Client: A tryptophan sits on a strand of the ribosomal silencing factor RsfS, from unclassified Candidatus Omnitrophota, at a site that mixes hydrophobic and acidic side chains. I have a 93-residue minibinder for that site.

The target is: MNARTIAQVALFAAEEKKAIDPLVLDIRRMSDIADFFVIASGSSDRHVRTIAEAVMDSLRTRQLSPGHLEGLNQASWILVDYGTVMVHVFHRETRKFYSLERLWGDAKFMTLKRKDEKPLKSTRRSSTSRRPY

The starting binder is: SKYVRAVEDAIDELREAMKNDKEGKIAKEDYEKMIEHLENYKKEIEEAPNPKERRKKFVYAIILIVLAKAALKAEEPADREEVLKFFYELVAQ

In silico complex, binder last:
């Protein structure tokens, strides 16, 4: 499965669980760390776990398991590593300190197509952020 | 390896920031500790016995790189202190 598809599945799974400010960063020009970061936030520790589990469940139905999973209980930060794609799910308060889109300031935000578009219920979906760079 | 290069780039960024931090926003000792822990992870990545273990060590290094970058970019002293505290808690486990 290519990196773009992994990122799309992860983003969609996070959106289905009402993740806050879900986005994809294309970091291929910035680092060899990965091709994409998928970043989302939850409103509680439980919501963070629910988002991460949904991402893992969706990719598992496509026969992909993470190579590494880190649960950072002190900061409510779950990292799911698929090699070319890294999924970061933060508690919303933790997200403000580790705004990865600012830390990799030249990274491009990506808009990934959703298969079953429905009318937006929240402005956050339309706020898939643009960066000046 | 590309993993080692990513960690080296982060170490270089910390060294440059330490040199340029005339106001002492981050204590010299905190720069040195972050650099030391990243150097240790670089060594562990270099010495990893197989690709799976190397990637595992690298994932932890990525977490530390994120925390170090967040400390450098934090505007408020309280936010910087919280990020540094988390960095140290993570390396202590």
């Amino acid at each position: 499965m290519n990196a773009r598809t992994i990122a799309q599945v992860a983003l969609f799974a996070a959106e289905e669980k009402k993740a806050i400010d879900p986005l994809v960063l294309d970091i291929r020009r910035m680092s060899d760390i990965a091709d994409f970061f998928v970043i989302a936030s939850g409103s509680s520790d439980r919501h963070v776990r629910t988002i991460a589990e949904a991402v893992m469940d969706s990719l598992r139905t496509r026969q992909l398991s993470p190579g590494h999973l880190e649960g950072l209980n002190q900061a409510s930060w779950i990292l799911v590593d698929y090699g070319t794609v890294m999924v970061h799910v933060f508690h919303r308060e933790t997200r403000k300190f580790y705004s990865l889109e600012r830390l990799w300031g030249d990274a491009k935000f990506m808009t990934l197509k959703r298969k079953d578009e429905k009318p937006l219920k929240s402005t956050r979906r339309s706020s898939t952020s643009r960066r000046p760079y | 390896s590309k993993y080692v290069r990513a960690v080296e780039d982060a170490i270089d960024e910390l060294r440059e920031a330490m040199k340029n931090d005339k106001e002492g926003k981050i204590a010299k000792e905190d720069y040195e500790k972050m650099i030391e822990h990243l150097e240790n992870y670089k060594k562990e990545i270099e010495e990893a016995p197989n690709p799976k273990e190397r990637r595992k060590k690298f994932v932890y290094a990525i977490i530390l790189i994120v925390l170090a970058k967040a400390a450098l970019k934090a505007e408020e002293p309280a936010d910087r202190e919280e990020v540094l505290k988390f960095f140290y808690e993570l390396v202590a486990q």

How do they meet?

Consultant: Mostly through binder helix 3. Its Arg55 forms a salt bridge with target Asp81, while Val59, Ile62, Ile63, Val66 and Leu67 cover a surface that includes the target's Trp77, Leu79, Met86 and Tyr98. Helix 4 reaches target Phe97 and Tyr98, and helix 1 meets target Asp32. All structures and binding changes here are computed, with no confirming measurement.

Client: What is binder mutation Ala70Trp predicted to do to the strength of the complex?

Consultant: It weakens the modelled complex greatly. Ala70, on helix 3, rests against target Tyr98, and with tryptophan there the binder has no reliable placement. The large ring probably lacks room. The starting design remains the incumbent, our best so far.

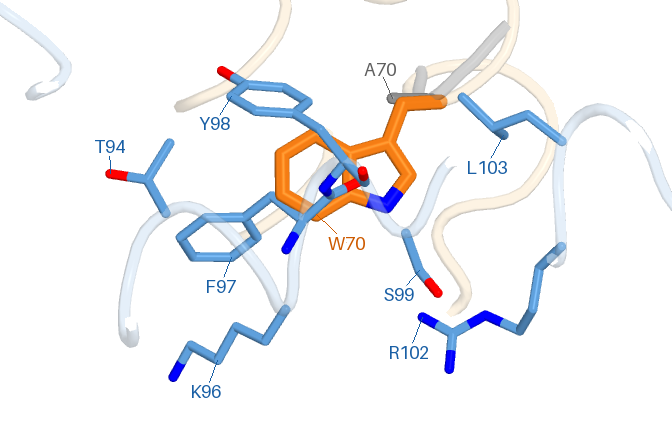
Ala70Trp laid onto the earlier pose, with the old side chain gray, the new one orange, and target residues including Phe97, Tyr98 and Leu103 blue. The close-ups each come from a single predicted structure, whose polar contacts are dashed; the text follows the consensus of the predictions, so the two can differ.

Client: Good or bad for predicted binding: Ile63Met?

Consultant: Good, by prediction, and this variant becomes the incumbent. On helix 3, isoleucine touches target Glu70, Leu72, Trp77 and Leu79, while methionine keeps Glu70 and Trp77. Elsewhere, binder Lys2 gains a hydrogen bond to the target's Asp32 backbone and helix 4 reaches target Gln74, though binder Ile62 leaves target Met86. A flexible, unbranched chain may let the binder settle differently.

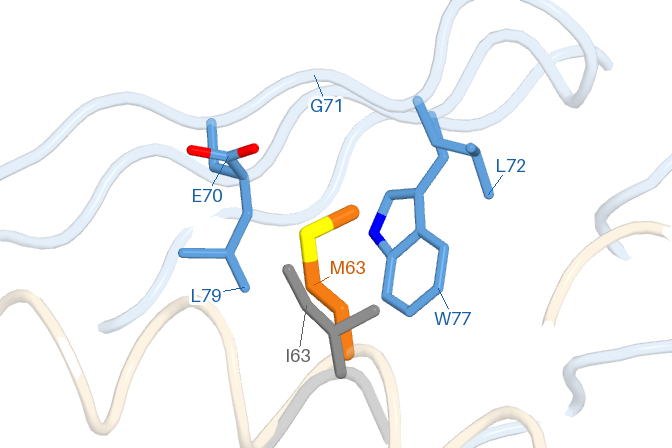
Ile63Met beside target Glu70, Leu72, Trp77 and Leu79.

Client: What verdict would you give Ile62Phe?

Consultant: Favourable; predicted binding goes up. In the incumbent, this helix 3 isoleucine reaches only target Trp104. Phenylalanine keeps that contact and adds the target's Ile33, Phe37, Leu79, Met86 and His88, apparently filling a largely hydrophobic pocket. The mutation is carried forward.

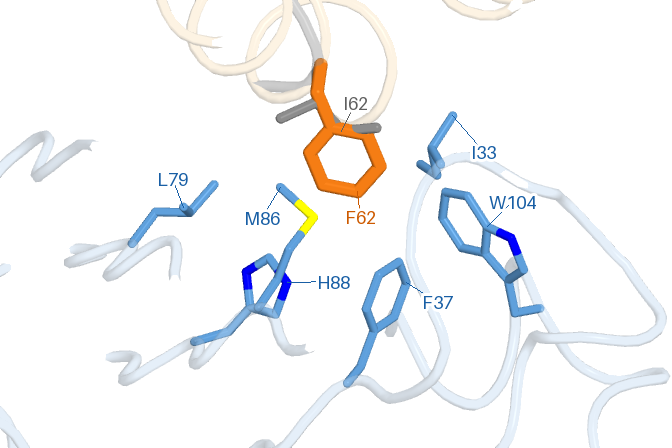
Ile62Phe among target Ile33, Phe37, Leu79, Met86, His88 and Trp104.

Client: What do Arg55Lys and Phe62Asn together do to the complex?

Consultant: They are predicted to weaken it severely, leaving no dependable pose. Arg55 pairs with target Asp81 and hydrogen-bonds to the backbone of target Ile33 and Gly83, a network lysine may be unable to reproduce. Asparagine also seems too small and polar for Phe62's pocket. The blame cannot be divided, and neither mutation stays.

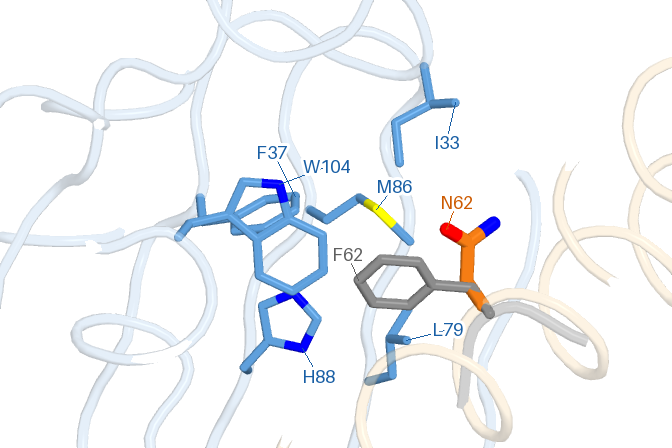
Phe62Asn laid onto the earlier pose, near target Ile33, Phe37, Met86 and Trp104.

Client: Is Glu82Gln good or bad?

Consultant: Neither, for computed binding. On helix 4, glutamate only grazes target Phe97, whereas neutral glutamine lies against it. The closer contact brings no clear advantage, so the incumbent stands.

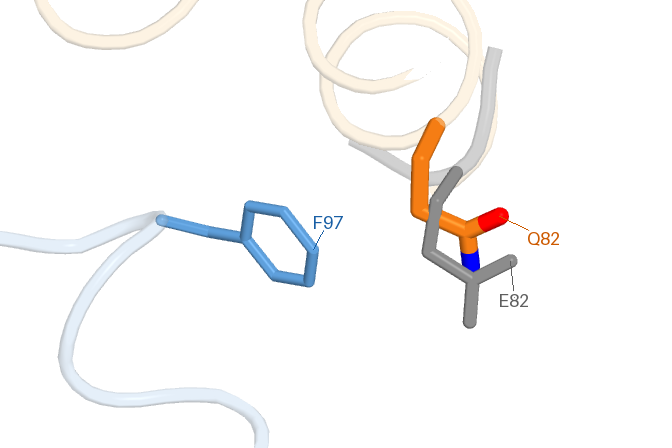
Glu82Gln next to target Phe97.

Client: Your verdict on Tyr60Lys with Leu67Ala?

Consultant: Favourable; binding is expected to rise, and both helix 3 mutations join the incumbent. Tyr60 leans on target Glu70, which lysine only brushes. Leu67 touches target Trp77 and Tyr98, while alanine scarcely reaches Tyr98. These thinner contacts don't explain the gain. A positive charge near Glu70 or less crowding by the rings could help, but neither mutation is tested alone.

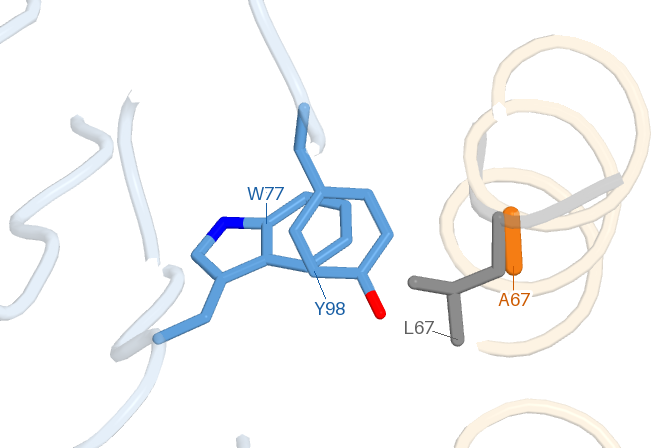
Leu67Ala beside target Trp77 and Tyr98.

Client: What does Met63Lys do to the modelled strength of the complex?

Consultant: Nothing notable is predicted. Methionine now lies against target Glu70, Trp77 and Leu79. Lysine keeps those contacts and hydrogen-bonds to the Trp77 backbone, while binder Lys60 gains a salt bridge to Glu70. The cost of partly burying a charge may cancel these gains. Met63 stays.

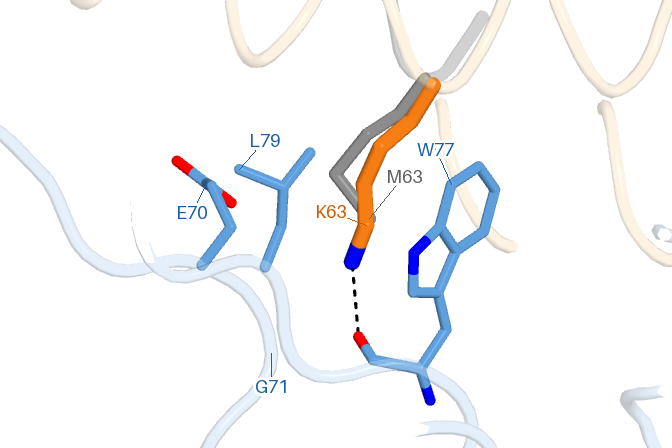
Met63Lys with target Glu70, Gly71, Trp77 and Leu79.

Client: Good or bad: Arg55Leu?

Consultant: Very bad for predicted binding, and it is dropped. Leucine's side chain can supply neither the salt bridge to target Asp81 nor the hydrogen bonds to the target backbone, and no trustworthy pose emerges. As a lone mutation, it suggests that arginine's polar network anchors the binder.

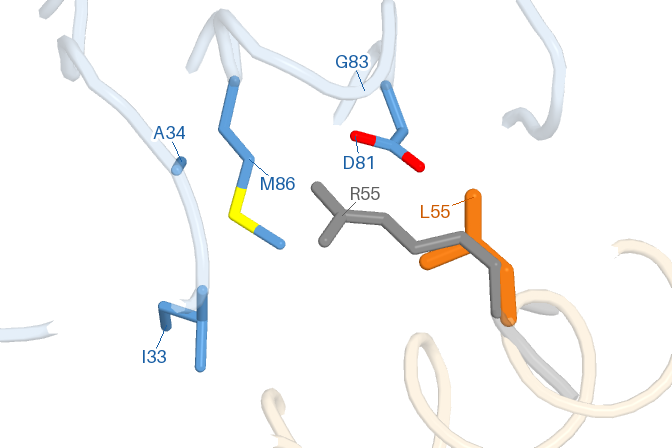
Arg55Leu laid onto the earlier pose, near target Ile33, Asp81 and Gly83.

Client: How would you judge Arg55Glu?

Consultant: Strongly unfavourable; computed binding falls far below the incumbent's. Arginine's network disappears, and glutamate rests against target Gly67 and His68 with its negative charge close to target Asp81. Repulsion probably compounds the loss, so Arg55 stays.

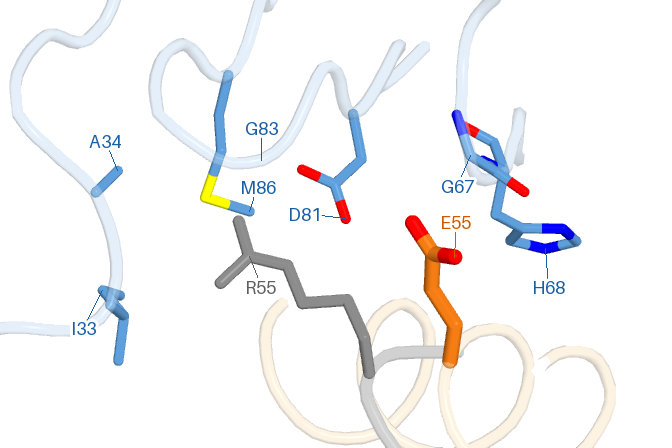
Arg55Glu near target Gly67, His68, Asp81 and Gly83.

Client: What do Arg5Asn and Phe86Ile do to the complex?

Consultant: Nothing notable to its predicted strength. Binder position 5, on helix 1, has no lasting target contact with either side chain. On helix 4, Phe86 touches target Trp77 and Tyr98, while isoleucine meets target Phe97 instead, perhaps trading one hydrophobic contact for another. Neither mutation is kept.

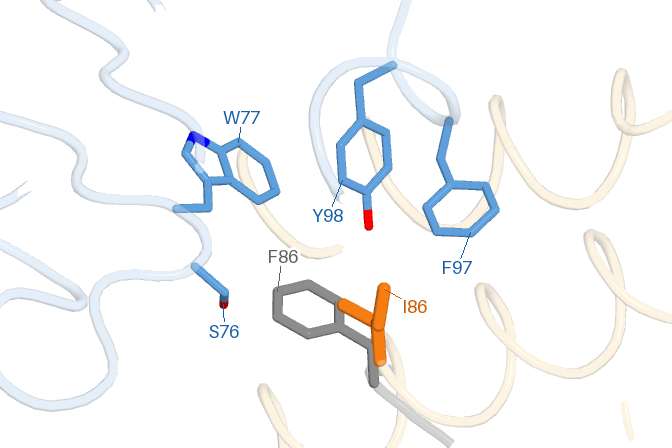
Phe86Ile near target Trp77, Phe97 and Tyr98.

Client: Good or bad: Ala6Ile with Phe62Tyr?

Consultant: Neither; modelled binding is about level, and the incumbent holds. Ala6, on helix 1, has no steady partner, and isoleucine just skims target Ile33. Tyrosine keeps target Ile33 and Phe37 and hydrogen-bonds to Trp104, but gives up the target's Leu79, Met86 and His88. The new bond may compensate for the lost packing.

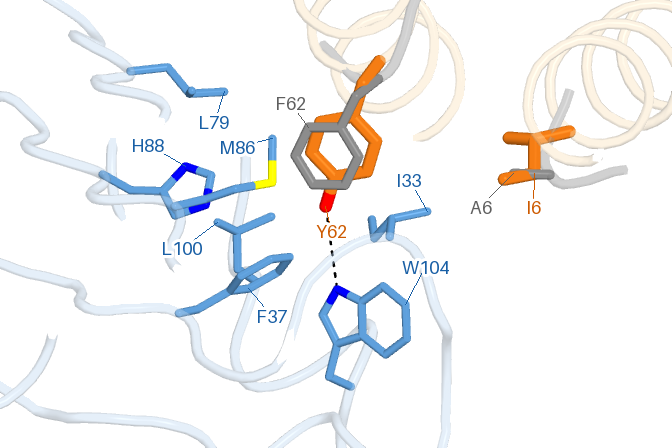
Phe62Tyr and Ala6Ile with target residues including Ile33, Phe37 and Trp104.

Client: What is the verdict on Val66Ile?

Consultant: Neutral; predicted binding is flat. This helix 3 valine already nestles among target Trp77, Tyr98, Leu100 and Trp104. Isoleucine also reaches target Leu103, so the extra carbon seems to fit without adding much. Valine remains.

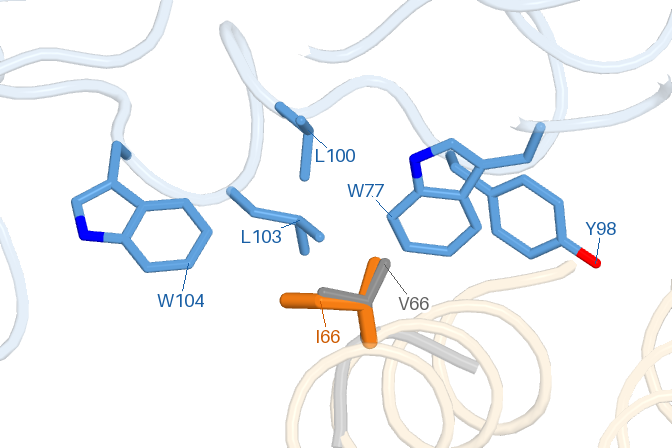
Val66Ile among target Trp77, Tyr98, Leu100, Leu103 and Trp104.

Client: How do Met63His and Phe86Leu affect the complex?

Consultant: They weaken it in the prediction, and both are set aside. Histidine touches the same target residues as methionine, namely Glu70, Trp77 and Leu79. Leucine keeps target Tyr98 but loses Trp77, and binder Val83 comes away from Tyr98, although some contacts form elsewhere. A rigid polar ring may suit position 63 less than a flexible chain, but either mutation could be responsible.

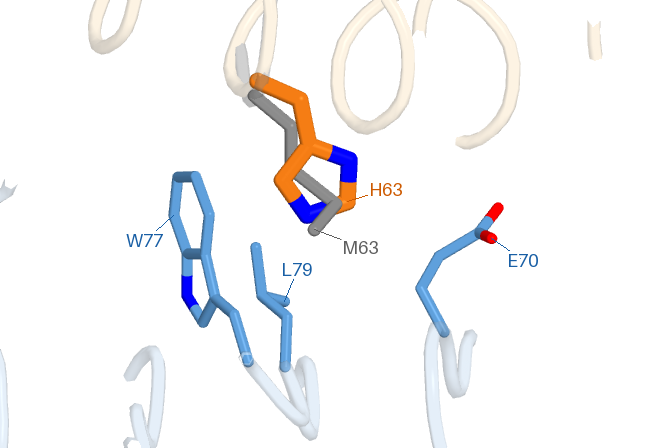
Met63His beside target Glu70, Trp77 and Leu79.

Client: Is Ala6Ser good or bad?

Consultant: Neither, as far as predicted binding goes. Alanine makes no stable target contact, and serine only brushes target Ile33. The position is probably too peripheral for a hydroxyl to matter, and the incumbent is unchanged.

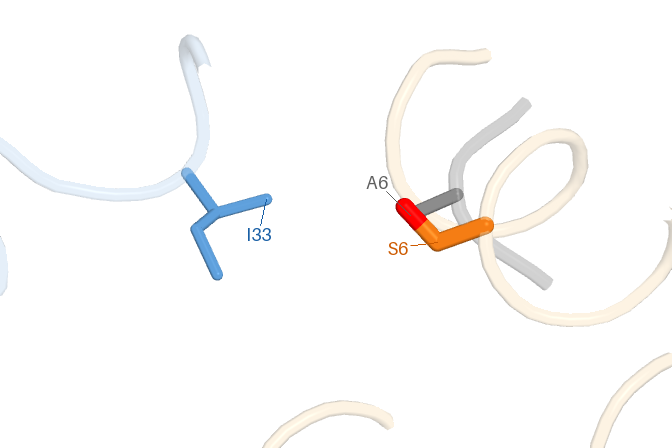
Ala6Ser near target Ile33.

Client: What verdict would you give Glu82Gln on the present incumbent?

Consultant: Favourable; computed binding goes up, making this the new incumbent. Both side chains lie against target Phe97, where a neutral amide may be more comfortable than a charge. Yet the same mutation makes no clear difference before Tyr60Lys and Leu67Ala, so any such benefit seems to depend on context. Other contacts shift too: binder Lys60 forms a salt bridge with target Glu70, binder Ala67 settles on target Tyr98, and binder Phe86 exchanges target Trp77 for Thr94.

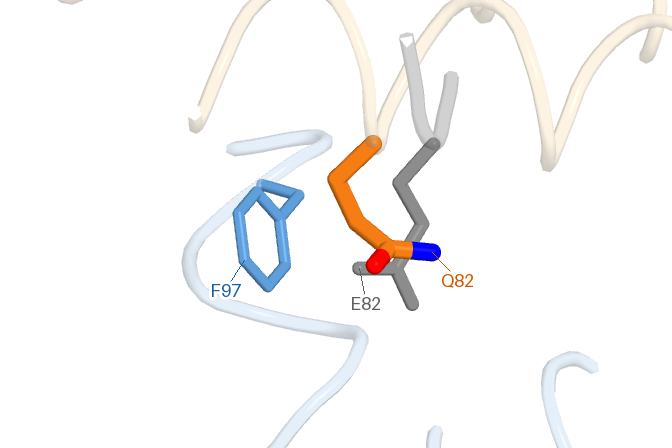
Glu82Gln alongside target Phe97.

Client: What does Val83Leu do to the complex?

Consultant: Nothing notable to its expected strength. On helix 4, valine touches target Phe97, and the longer leucine adds target Tyr98. However, binder Lys60 loses its salt bridge and binder Lys69 leaves target Leu103, which may offset that gain. Val83 stays.

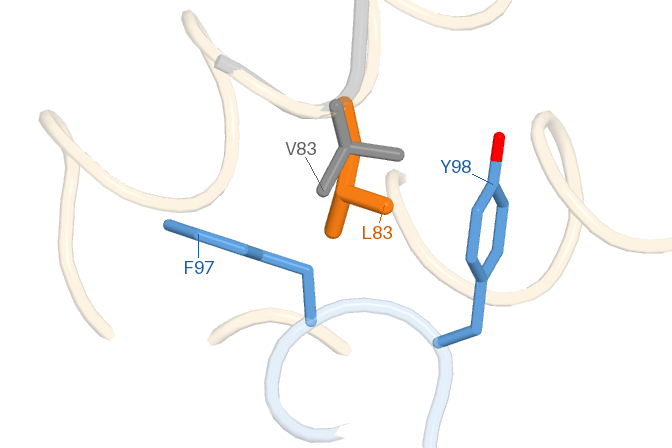
Val83Leu beside target Phe97 and Tyr98.

Client: Good or bad: Phe86Tyr?

Consultant: Neither good nor bad for predicted binding. Both rings sit against target Thr94, Phe97 and Tyr98, and the hydroxyl finds no hydrogen bond to the target. The binder's Lys60 salt bridge is lost here too. The incumbent keeps phenylalanine.

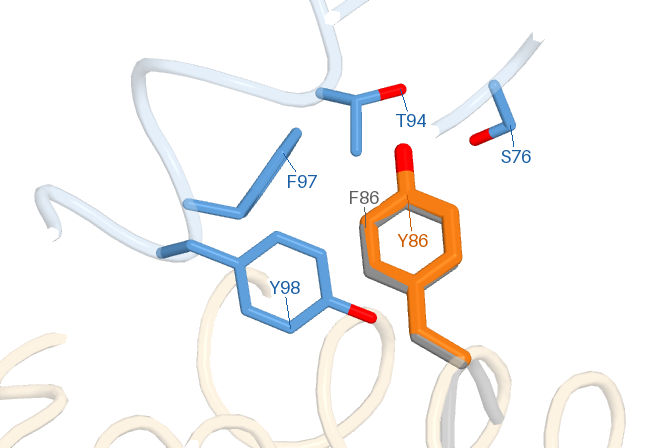
Phe86Tyr with target Ser76, Thr94, Phe97 and Tyr98.

Client: Which design comes out best overall?

Consultant: The one carrying Tyr60Lys, Ile62Phe, Ile63Met, Leu67Ala and Glu82Gln. It is predicted to bind far better than the start, with a confidently modelled interface.

Its sequence is: SKYVRAVEDAIDELREAMKNDKEGKIAKEDYEKMIEHLENYKKEIEEAPNPKERRKKFVKAFMLIVAAKAALKAEEPADREQVLKFFYELVAQ

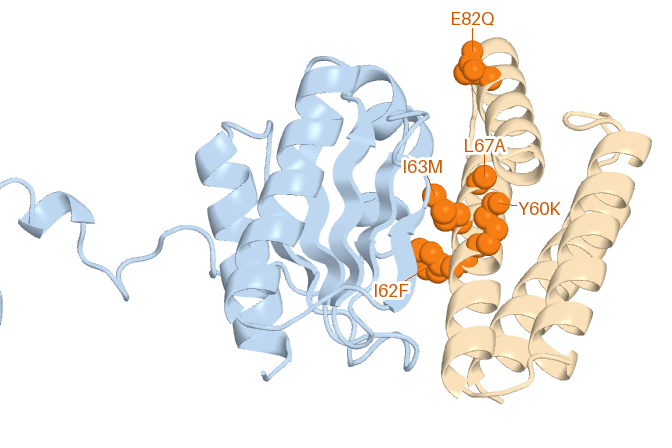
The whole final complex, with the target pale blue, the binder pale orange, and side chains that differ from the start as orange spheres.

Client: So what does this target want from a binder?

Consultant: The predictions favour an interface carried by helix 3. Arginine at binder position 55 engages target Asp81 and the nearby backbone. An aromatic ring at 62 fills the pocket by target Ile33, Phe37 and Trp104. A long, flexible chain at 63 lies across target Glu70 and Trp77, and valine or isoleucine at 66 meets the target's aromatic cluster. Lysine at 60 and alanine at 67 are favoured as a pair.

On helix 4, they favour glutamine at 82 against target Phe97, at least with that pair present, and allow some choice of hydrophobic side chains at 83 and 86. The mutations at binder positions 5 and 6 appear to matter little.

They argue against leucine or glutamate at 55 and a bulky ring in place of Ala70. They also disfavour Arg55Lys combined with Phe62Asn, and Met63His combined with Phe86Leu.